# An antibody Fv against a bacterial DUF2442 protein

The starting design was an antibody Fv set against a bacterial DUF2442 domain-containing protein. All structures and binding outcomes here were predicted from modeled complexes, and none was measured.

Target sequence: MNPRVISVEAIKDHTLKLSFENNETRLFDVSPFLEKGIFKELQDYNYFKRVSVAFGSVEWPHEQDFSNDTLYLLSTSLDS

Starting design: VH: QVQLVQSGAEVKKPGASVKVSCKASGYTLTDYHINWVRQAPGQGLEWIGVIDPEDDETWLDQKFKDRVTITVDKSTSTAYMELSSLRSEDTAVYYCARENSILRKMSYWGQGTLVTVSS VL: EIVLTQSPATLSLSPGERATLSCRASESVKDDGITYLNWFQQKPGQPPKLLIHAAKVLESGVPSRFSGSGSGTDFTLTISSLEPEDFAVYFCQQQPNKYGTFGGGTKVEIK

Predicted complex (target, then binder):
């Protein structure tokens, strides 16, 4: 089972900085999803910043979310 | 939808200059870096340089630093690359590409602009 | 200046075979804990397509038969079972500090 998200920070270039319960920090690029359905709203950076942790993953106020597996498998590990 | 649409093919004589445009749409230009890459016929990819459109700061490969100028026009959401003192070996397809500067990856590319330098 | 050396220059294989492409950097491509080694695919008449960033992270929409591995200066792109659309040229690329370079490419061609 992939580790759960315990914190999230929205940073520039539509990138999320994610902390996982296994003490990993990873960077997730949201940009490939910004043209898809309800994710189009995330193009607005003021809205994008409103991301929060939910149920071991992340969500936005209008119910955009990603699966925990998507966040972990498609993110880049920080090796420090 | 993110698109990078480049200007059309150019034919130039040695010693001239060429200015290739790259019009960005579907996102805010100042949010991402723009790279320029070229490919001579039958050859590999050659990185030229990058611009941060937010502050116009550029980084150029040493091979090109004396002949290349990379700029942006924020009012038209267009990046430009100008190459001067053209030689026949500058014949290539020139690409612009949008970079995520945090992950340092180029996910979105223009269609390419063929520049032919011949006498 | 970091030089990326790809080998072999040409890889002649049949559909269904495993392809292993190598990229070696003249010095480390790691910066601030991230390995900035990317892989691109290019077909004739098309711009390059990003497949993998950070040595091993698959881009969205790229088939799972593609994988990246390696660390330090030695990197590998693997295609577990070649499909007809995978016959193309592959480039490694690095961008550890705002200055990018490409390897010379490996052409994967049908035997």
């Amino acid at each position: 089972m992939n580790p759960r998200v315990i914190s999230v920070e929205a940073i520039k270039d539509h990138t999320l900085k994610l902390s996982f319960e296994n003490n990993e920090t990873r960077l997730f690029d949201v940009s490939p999803f910004l043209e898809k359905g309800i994710f189009k709203e995330l193009q607005d950076y003021n809205y994008f910043k409103r991301v929060s942790v939910a149920f071991g993953s992340v969500e936005w106020p209008h119910e955009q979310d990603f699966s925990n597996d998507t966040l972990y498998l498609l993110s880049t590990s920080l090796d420090s | 939808q993110v698109q990078l649409v480049q200007s059309g093919a150019e034919v130039k004589k040695p010693g001239a200059s060429v200015k290739v445009s790259c019009k960005a749409s579907g996102y805010t230009l100042t949010d991402y870096h723009i790279n320029w890459v070229r490919q001579a016929p039958g050859q590999g990819l050659e990185w030229i340089g990058v611009i941060d459109p937010e502050d116009d700061e550029t980084w150029l490969d040493q091979k090109f630093k004396d002949r290349v100028t990379i700029t942006v026009d924020k009012s038209t959401s267009t990046a430009y690359m100008e190459l001067s003192s053209l030689r026949s070996e500058d014949t290539a397809v020139y690409y612009c590409a949008r970079e995520n500067s945090i992950l340092r990856k180029m996910s979105y590319w223009g269609q390419g602009t063929l520049v032919t330098v011949s006498s | 200046e970091i030089v990326l050396t790809q080998s072999p220059a040409t890889l002649s294989l049949s559909p269904g075979e495993r392809a292993t492409l190598s990229c070696r950097a003249s010095e480390s491509v790691k910066d601030d804990g991230i390995t900035y080694l990317n892989w691109f695919q290019q077909k004739p008449g098309q711009p390059p397509k990003l497949l993998i960033h950070a040595a091993k992270v698959l881009e969205s929409g790229v088939p799972s038969r593609f994988s990246g591995s390696g660390s330090g200066t030695d990197f590998t792109l693997t295609i577990s079972s070649l499909e007809p659309e995978d016959f193309a040229v592959y480039f490694c690329q690095q961008q550890p500090n705002k200055y990018g370079t490409f390897g010379g490419g490996t052409k994967v061609e049908i035997k």

Residues are numbered sequentially along each chain, without an antibody numbering scheme. CDR-H3 lay across the target's strands, reaching I11, K12, T15, L27 and D29, as well as loop residue D13. The light chain met the target's C-terminal loop from T76 to D79 and helix residue P32, while the heavy-chain N-terminus touched target E35. Each step tested a substitution in the parent sequence, the best design up to that point.

## The rim and the nonpolar contacts

The first step was heavy-chain Y108I, at a CDR-H3 tyrosine that only grazed target S31 and P32. The variant's predicted grip was no tighter or looser than before. Isoleucine made no lasting contact and heavy-chain Q1 left target E35, suggesting that these peripheral contacts contributed little.

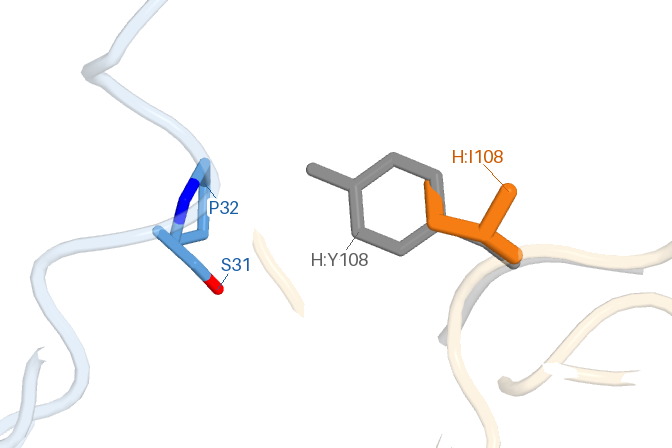
Heavy-chain Y108I near target S31 and P32, with the old side chain gray, the new one orange and target residues blue. Here and below, any dashes link polar atoms that lie close in one sampled model; some don't hold up in repeat predictions, and the text doesn't count them.

Light-chain L58M replaced a CDR-L2 leucine that had no persistent contact with the target. Modeled recognition was intact. Methionine also stayed clear of the target, and although heavy-chain Y32 gained a hydrogen bond to target S31, the parent sequence was retained.

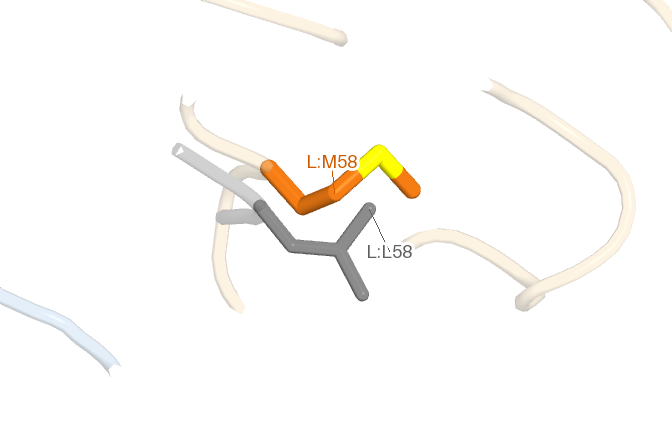
Light-chain L58M, with no target residue close enough to be drawn.

Light-chain I34F altered a CDR-L1 residue that rested against target L78. Of the two sequences, the parent was predicted to bind better. The variant could not be placed reliably on the target; possibly the rigid ring fitted poorly where a branched aliphatic chain had sufficed.

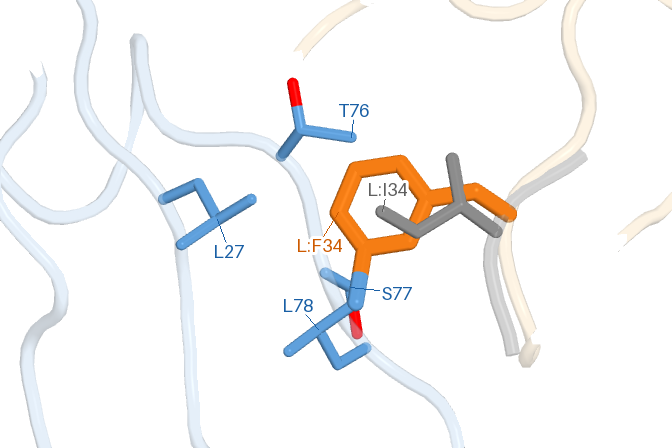
Light-chain I34F with target L27, T76, S77 and L78.

Next door, light-chain G33T replaced a glycine whose backbone hydrogen-bonded to that of target D79. The computed hold was unchanged. Threonine instead lay against target L78 and hydrogen-bonded to its backbone, apparently an even trade, while heavy-chain Q1 again lost target E35. Glycine stayed.

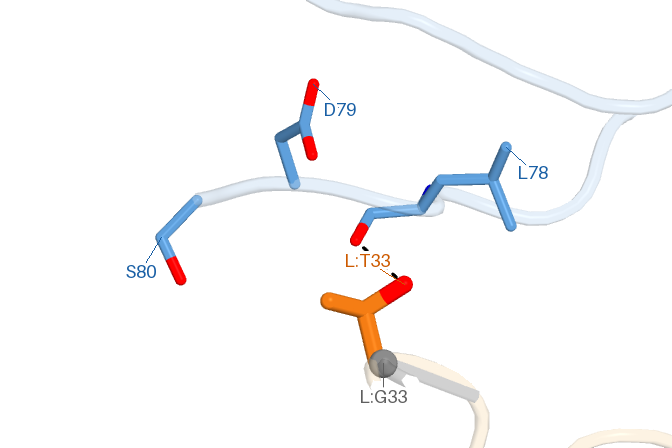
Light-chain G33T with target L78, D79 and S80.

Heavy-chain R98K changed an arginine at the base of CDR-H3 that brushed target S31. Against the parent sequence, the variant was predicted to be an equally good binder, and it was not adopted. Lysine, also long and positive, brushed S31 in turn. Contacts from heavy-chain V2 to target E35 and light-chain V57 to target T76 lapsed without evident cost.

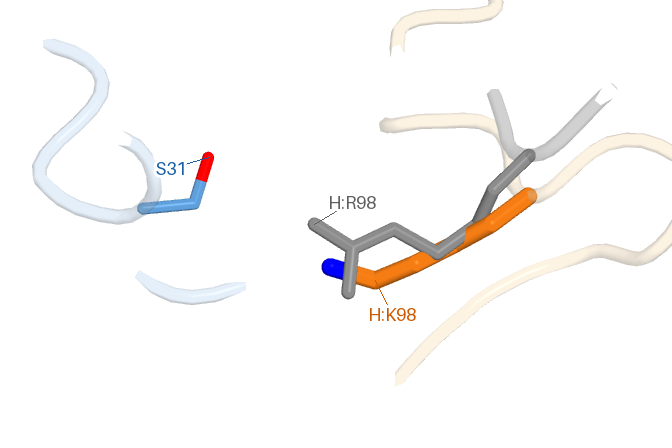
Heavy-chain R98K near target S31.

Heavy-chain L103F changed a CDR-H3 leucine nestled against target L27, D29 and T76. The substitution seemed to diminish predicted affinity. No dependable binding arrangement emerged, perhaps because the space among these residues was too tight for a ring.

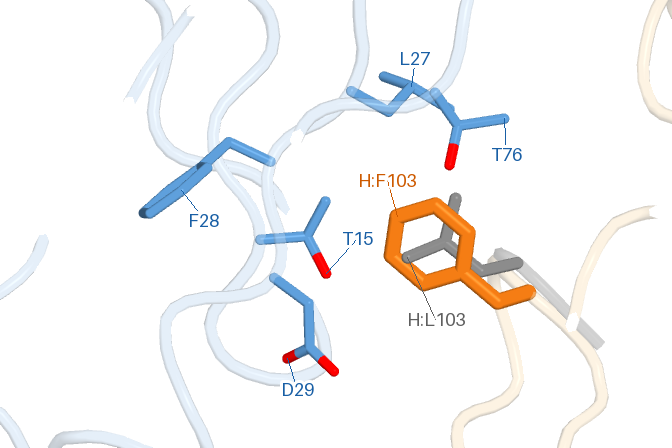
Heavy-chain L103F with target T15, L27, F28, D29 and T76.

## CDR-L2 and the surface around target D29 and T76

Light-chain V57Y replaced a CDR-L2 valine that lay against target T76. The variant's modeled grip was tighter, and it became the parent sequence. Tyrosine kept the T76 contact and added a hydrogen bond to the backbone of target S77, while heavy-chain I102 gained contact with target L27. A ring tipped with a hydroxyl probably suited this loop by offering both packing surface and a partner for exposed backbone.

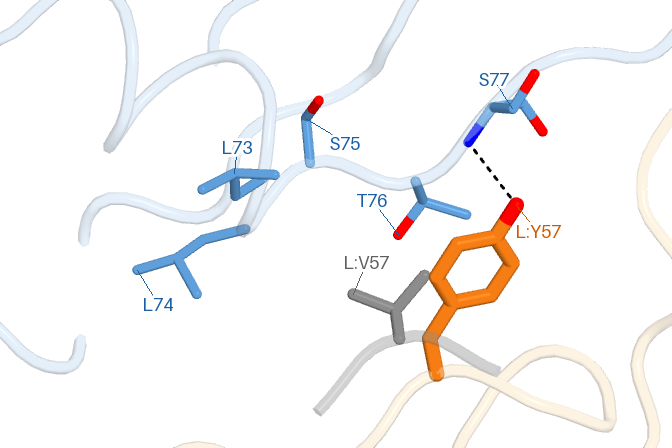
Light-chain V57Y with target residues L73 to S77.

Heavy-chain K105D reversed the charge of a CDR-H3 lysine that formed a salt bridge with target D29. Predicted recognition was far poorer. The variant had no well-defined position on the target, consistent with an attraction becoming a repulsion between carboxylates.

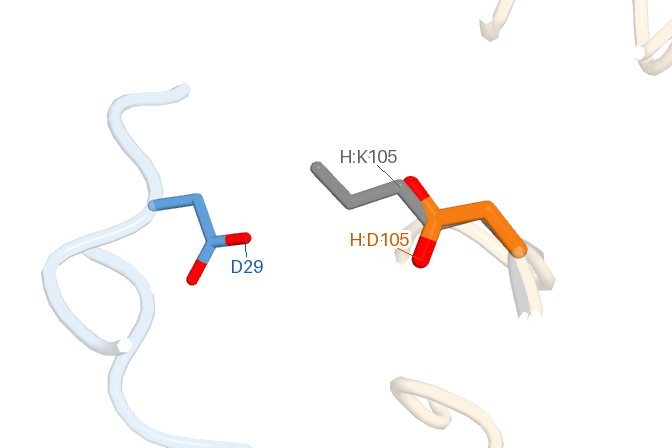
Heavy-chain K105D near target D29, with the variant laid onto the earlier design's pose.

Light-chain S60Y enlarged a CDR-L2 serine that touched target P32. Here the better predicted binder was the variant, which was carried forward. Tyrosine covered target P32, F33 and L74, so the gain probably came from burying a nonpolar helical patch largely beyond serine's reach.

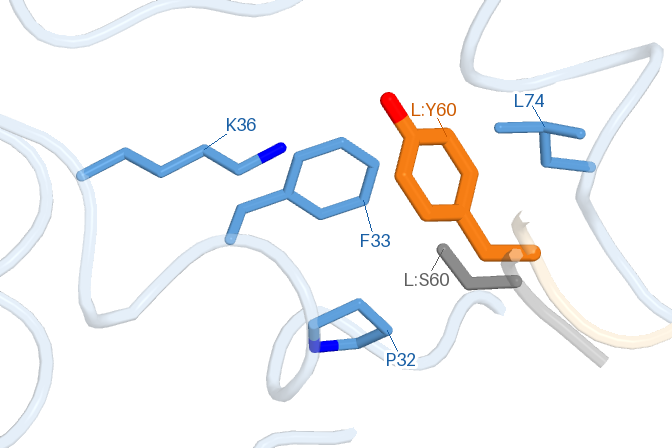
Light-chain S60Y with target P32, F33, K36 and L74.

Light-chain H53S shortened a framework histidine that hydrogen-bonded to target T76. The computed hold loosened sharply, and the complex could not be modeled with confidence. Serine can form hydrogen bonds too, but was probably too short to make this one or to fill the same space.

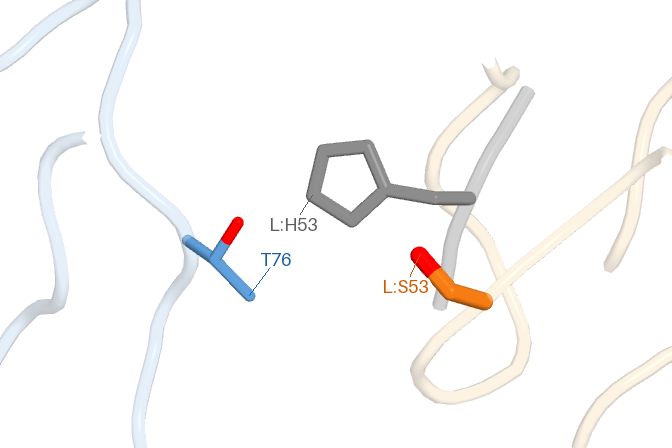
Light-chain H53S near target T76.

## The heavy-chain loops and the target's C-terminal loop

Heavy-chain D31R replaced a CDR-H1 aspartate that skimmed target D13 and H14. The variant was expected to bind as well as the parent sequence, which was kept. Arginine reached target Y45 instead. Tolerance of either charge suggested a position at the exposed edge of the site.

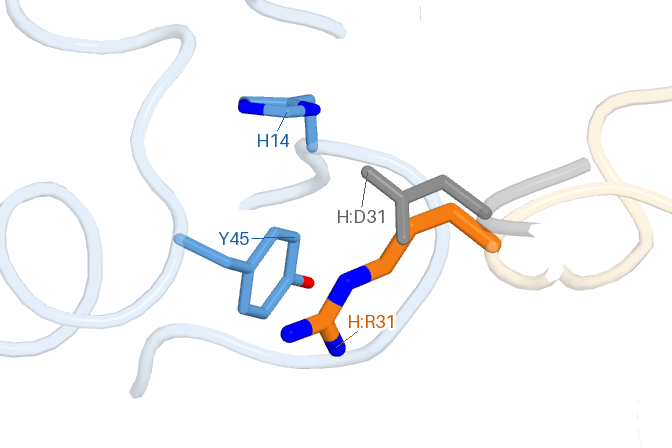
Heavy-chain D31R with target H14 and Y45.

Heavy-chain N100R changed a CDR-H3 asparagine that hydrogen-bonded to target T15 and the backbone of target D13. Predicted affinity fell steeply. No credible docking was found despite the acidic residues nearby, suggesting that a compact amide's geometry mattered more than added positive charge.

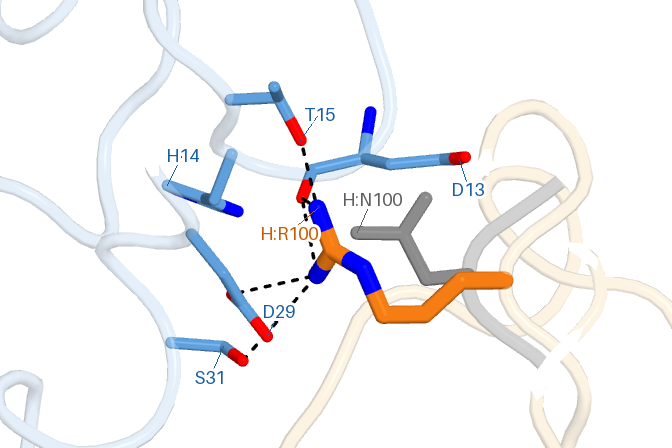
Heavy-chain N100R with target D13, H14, T15, D29 and S31.

Heavy-chain R98V returned to the arginine that brushed target S31. The predicted grip was tighter, and this variant became the parent sequence. Valine itself made no sustained contact, but heavy-chain Y27 now met target L34 and Q43, and heavy-chain Y108 hydrogen-bonded to target S31. Removing a long, charged side chain, which lysine had not achieved, may have let the neighboring tyrosines settle against the target.

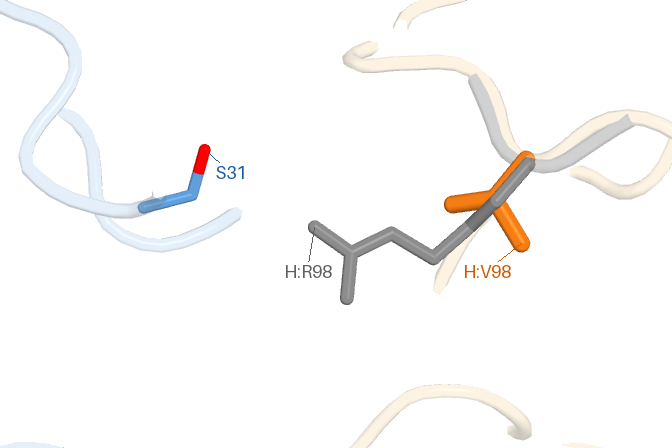
Heavy-chain R98V near target S31.

Light-chain Y57M replaced the tyrosine that by now spanned target S75, T76 and S77 and hydrogen-bonded to the S77 backbone. Modeled recognition was much poorer. Methionine touched only T76, as valine had, and heavy-chain Y108 lost its bond to target S31. Heavy-chain K105 gained packing against target D29, and light-chain E59 no longer sat near that like charge, but these changes did not compensate. Nonpolar length alone apparently could not replace the ring and hydroxyl.

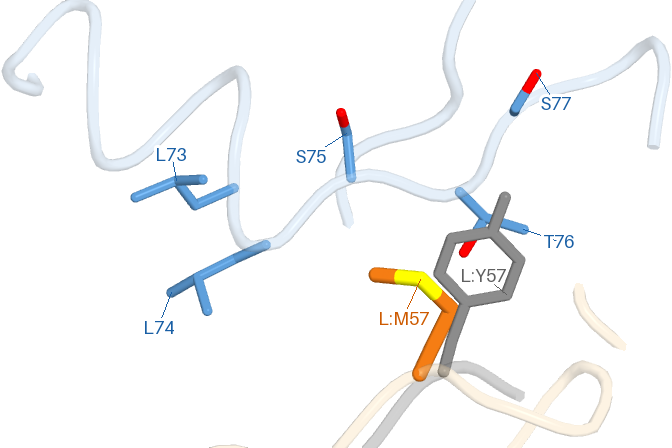
Light-chain Y57M with target residues L73 to S77.

Heavy-chain S101D changed a CDR-H3 serine that hydrogen-bonded to target D13 through both backbone and side chain. Of the two, the parent sequence was by far the better predicted binder. The variant's placement was uncertain, probably because a hydrogen-bond donor had given way to a negative charge facing another aspartate.

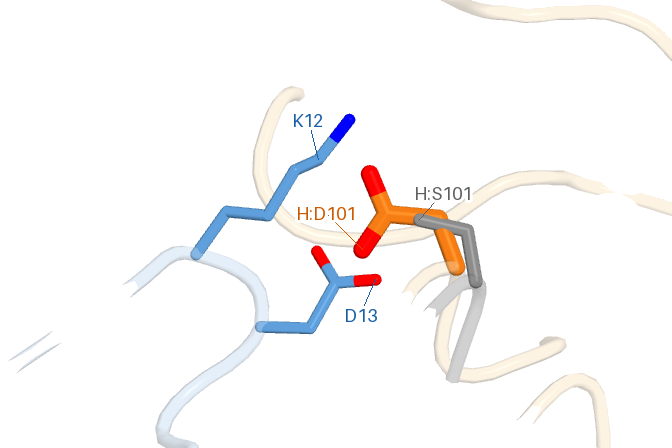
Heavy-chain S101D near target K12 and D13, with the variant laid onto the earlier design's pose.

Heavy-chain Y27W replaced a CDR-H1 tyrosine lying against target H14, L34 and Q43. The computed hold tightened, and the substitution was kept. Tryptophan retained those contacts, reached target S31 and hydrogen-bonded to target E35, while heavy-chain Y32 gained a bond to the target D13 backbone. The broader indole probably covered this surface more fully while supplying an NH donor.

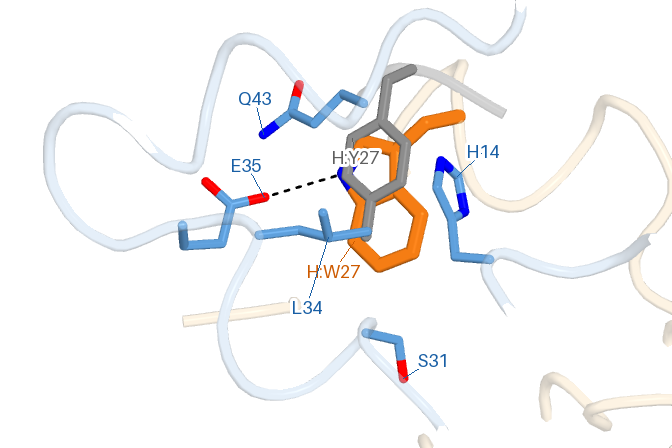
Heavy-chain Y27W with target H14, S31, L34, E35 and Q43.

## The interface as a whole

The best design carried heavy-chain Y27W/R98V and light-chain V57Y/S60Y. It was predicted to bind far better than the starting design, with a confidently modeled interface.

Final design: VH: QVQLVQSGAEVKKPGASVKVSCKASGWTLTDYHINWVRQAPGQGLEWIGVIDPEDDETWLDQKFKDRVTITVDKSTSTAYMELSSLRSEDTAVYYCAVENSILRKMSYWGQGTLVTVSS VL: EIVLTQSPATLSLSPGERATLSCRASESVKDDGITYLNWFQQKPGQPPKLLIHAAKYLEYGVPSRFSGSGSGTDFTLTISSLEPEDFAVYFCQQQPNKYGTFGGGTKVEIK

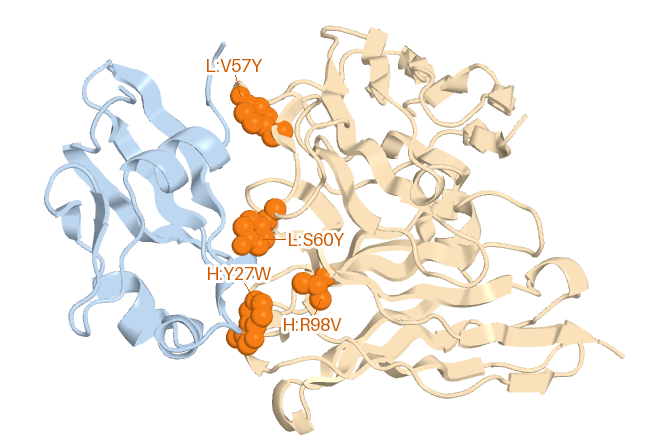
The final complex, with the target pale blue, the binder pale orange and side chains that differ from the start as orange spheres.

The predictions favored preserving a polar core: heavy-chain N100 and S101 as small, neutral hydrogen-bonding partners for target D13 and T15, positive heavy-chain K105 opposite target D29, and light-chain H53 at target T76. Aliphatic side chains were preferred to phenylalanine at heavy-chain 103 and light-chain 34, against target L27 and L78 respectively.

Around that core, the models favored aromatics: tryptophan at heavy-chain 27 by target H14, L34 and E35, tyrosine at light-chain 57 along target S75 to S77, and tyrosine at light-chain 60 over target P32 and F33. A compact valine at heavy-chain 98 appeared to help indirectly. The changes to avoid, by these predictions, were acids facing target D13 or D29, extra bulk in already fitted positions, and replacements that gave up the hydrogen bonds of light-chain H53 or Y57.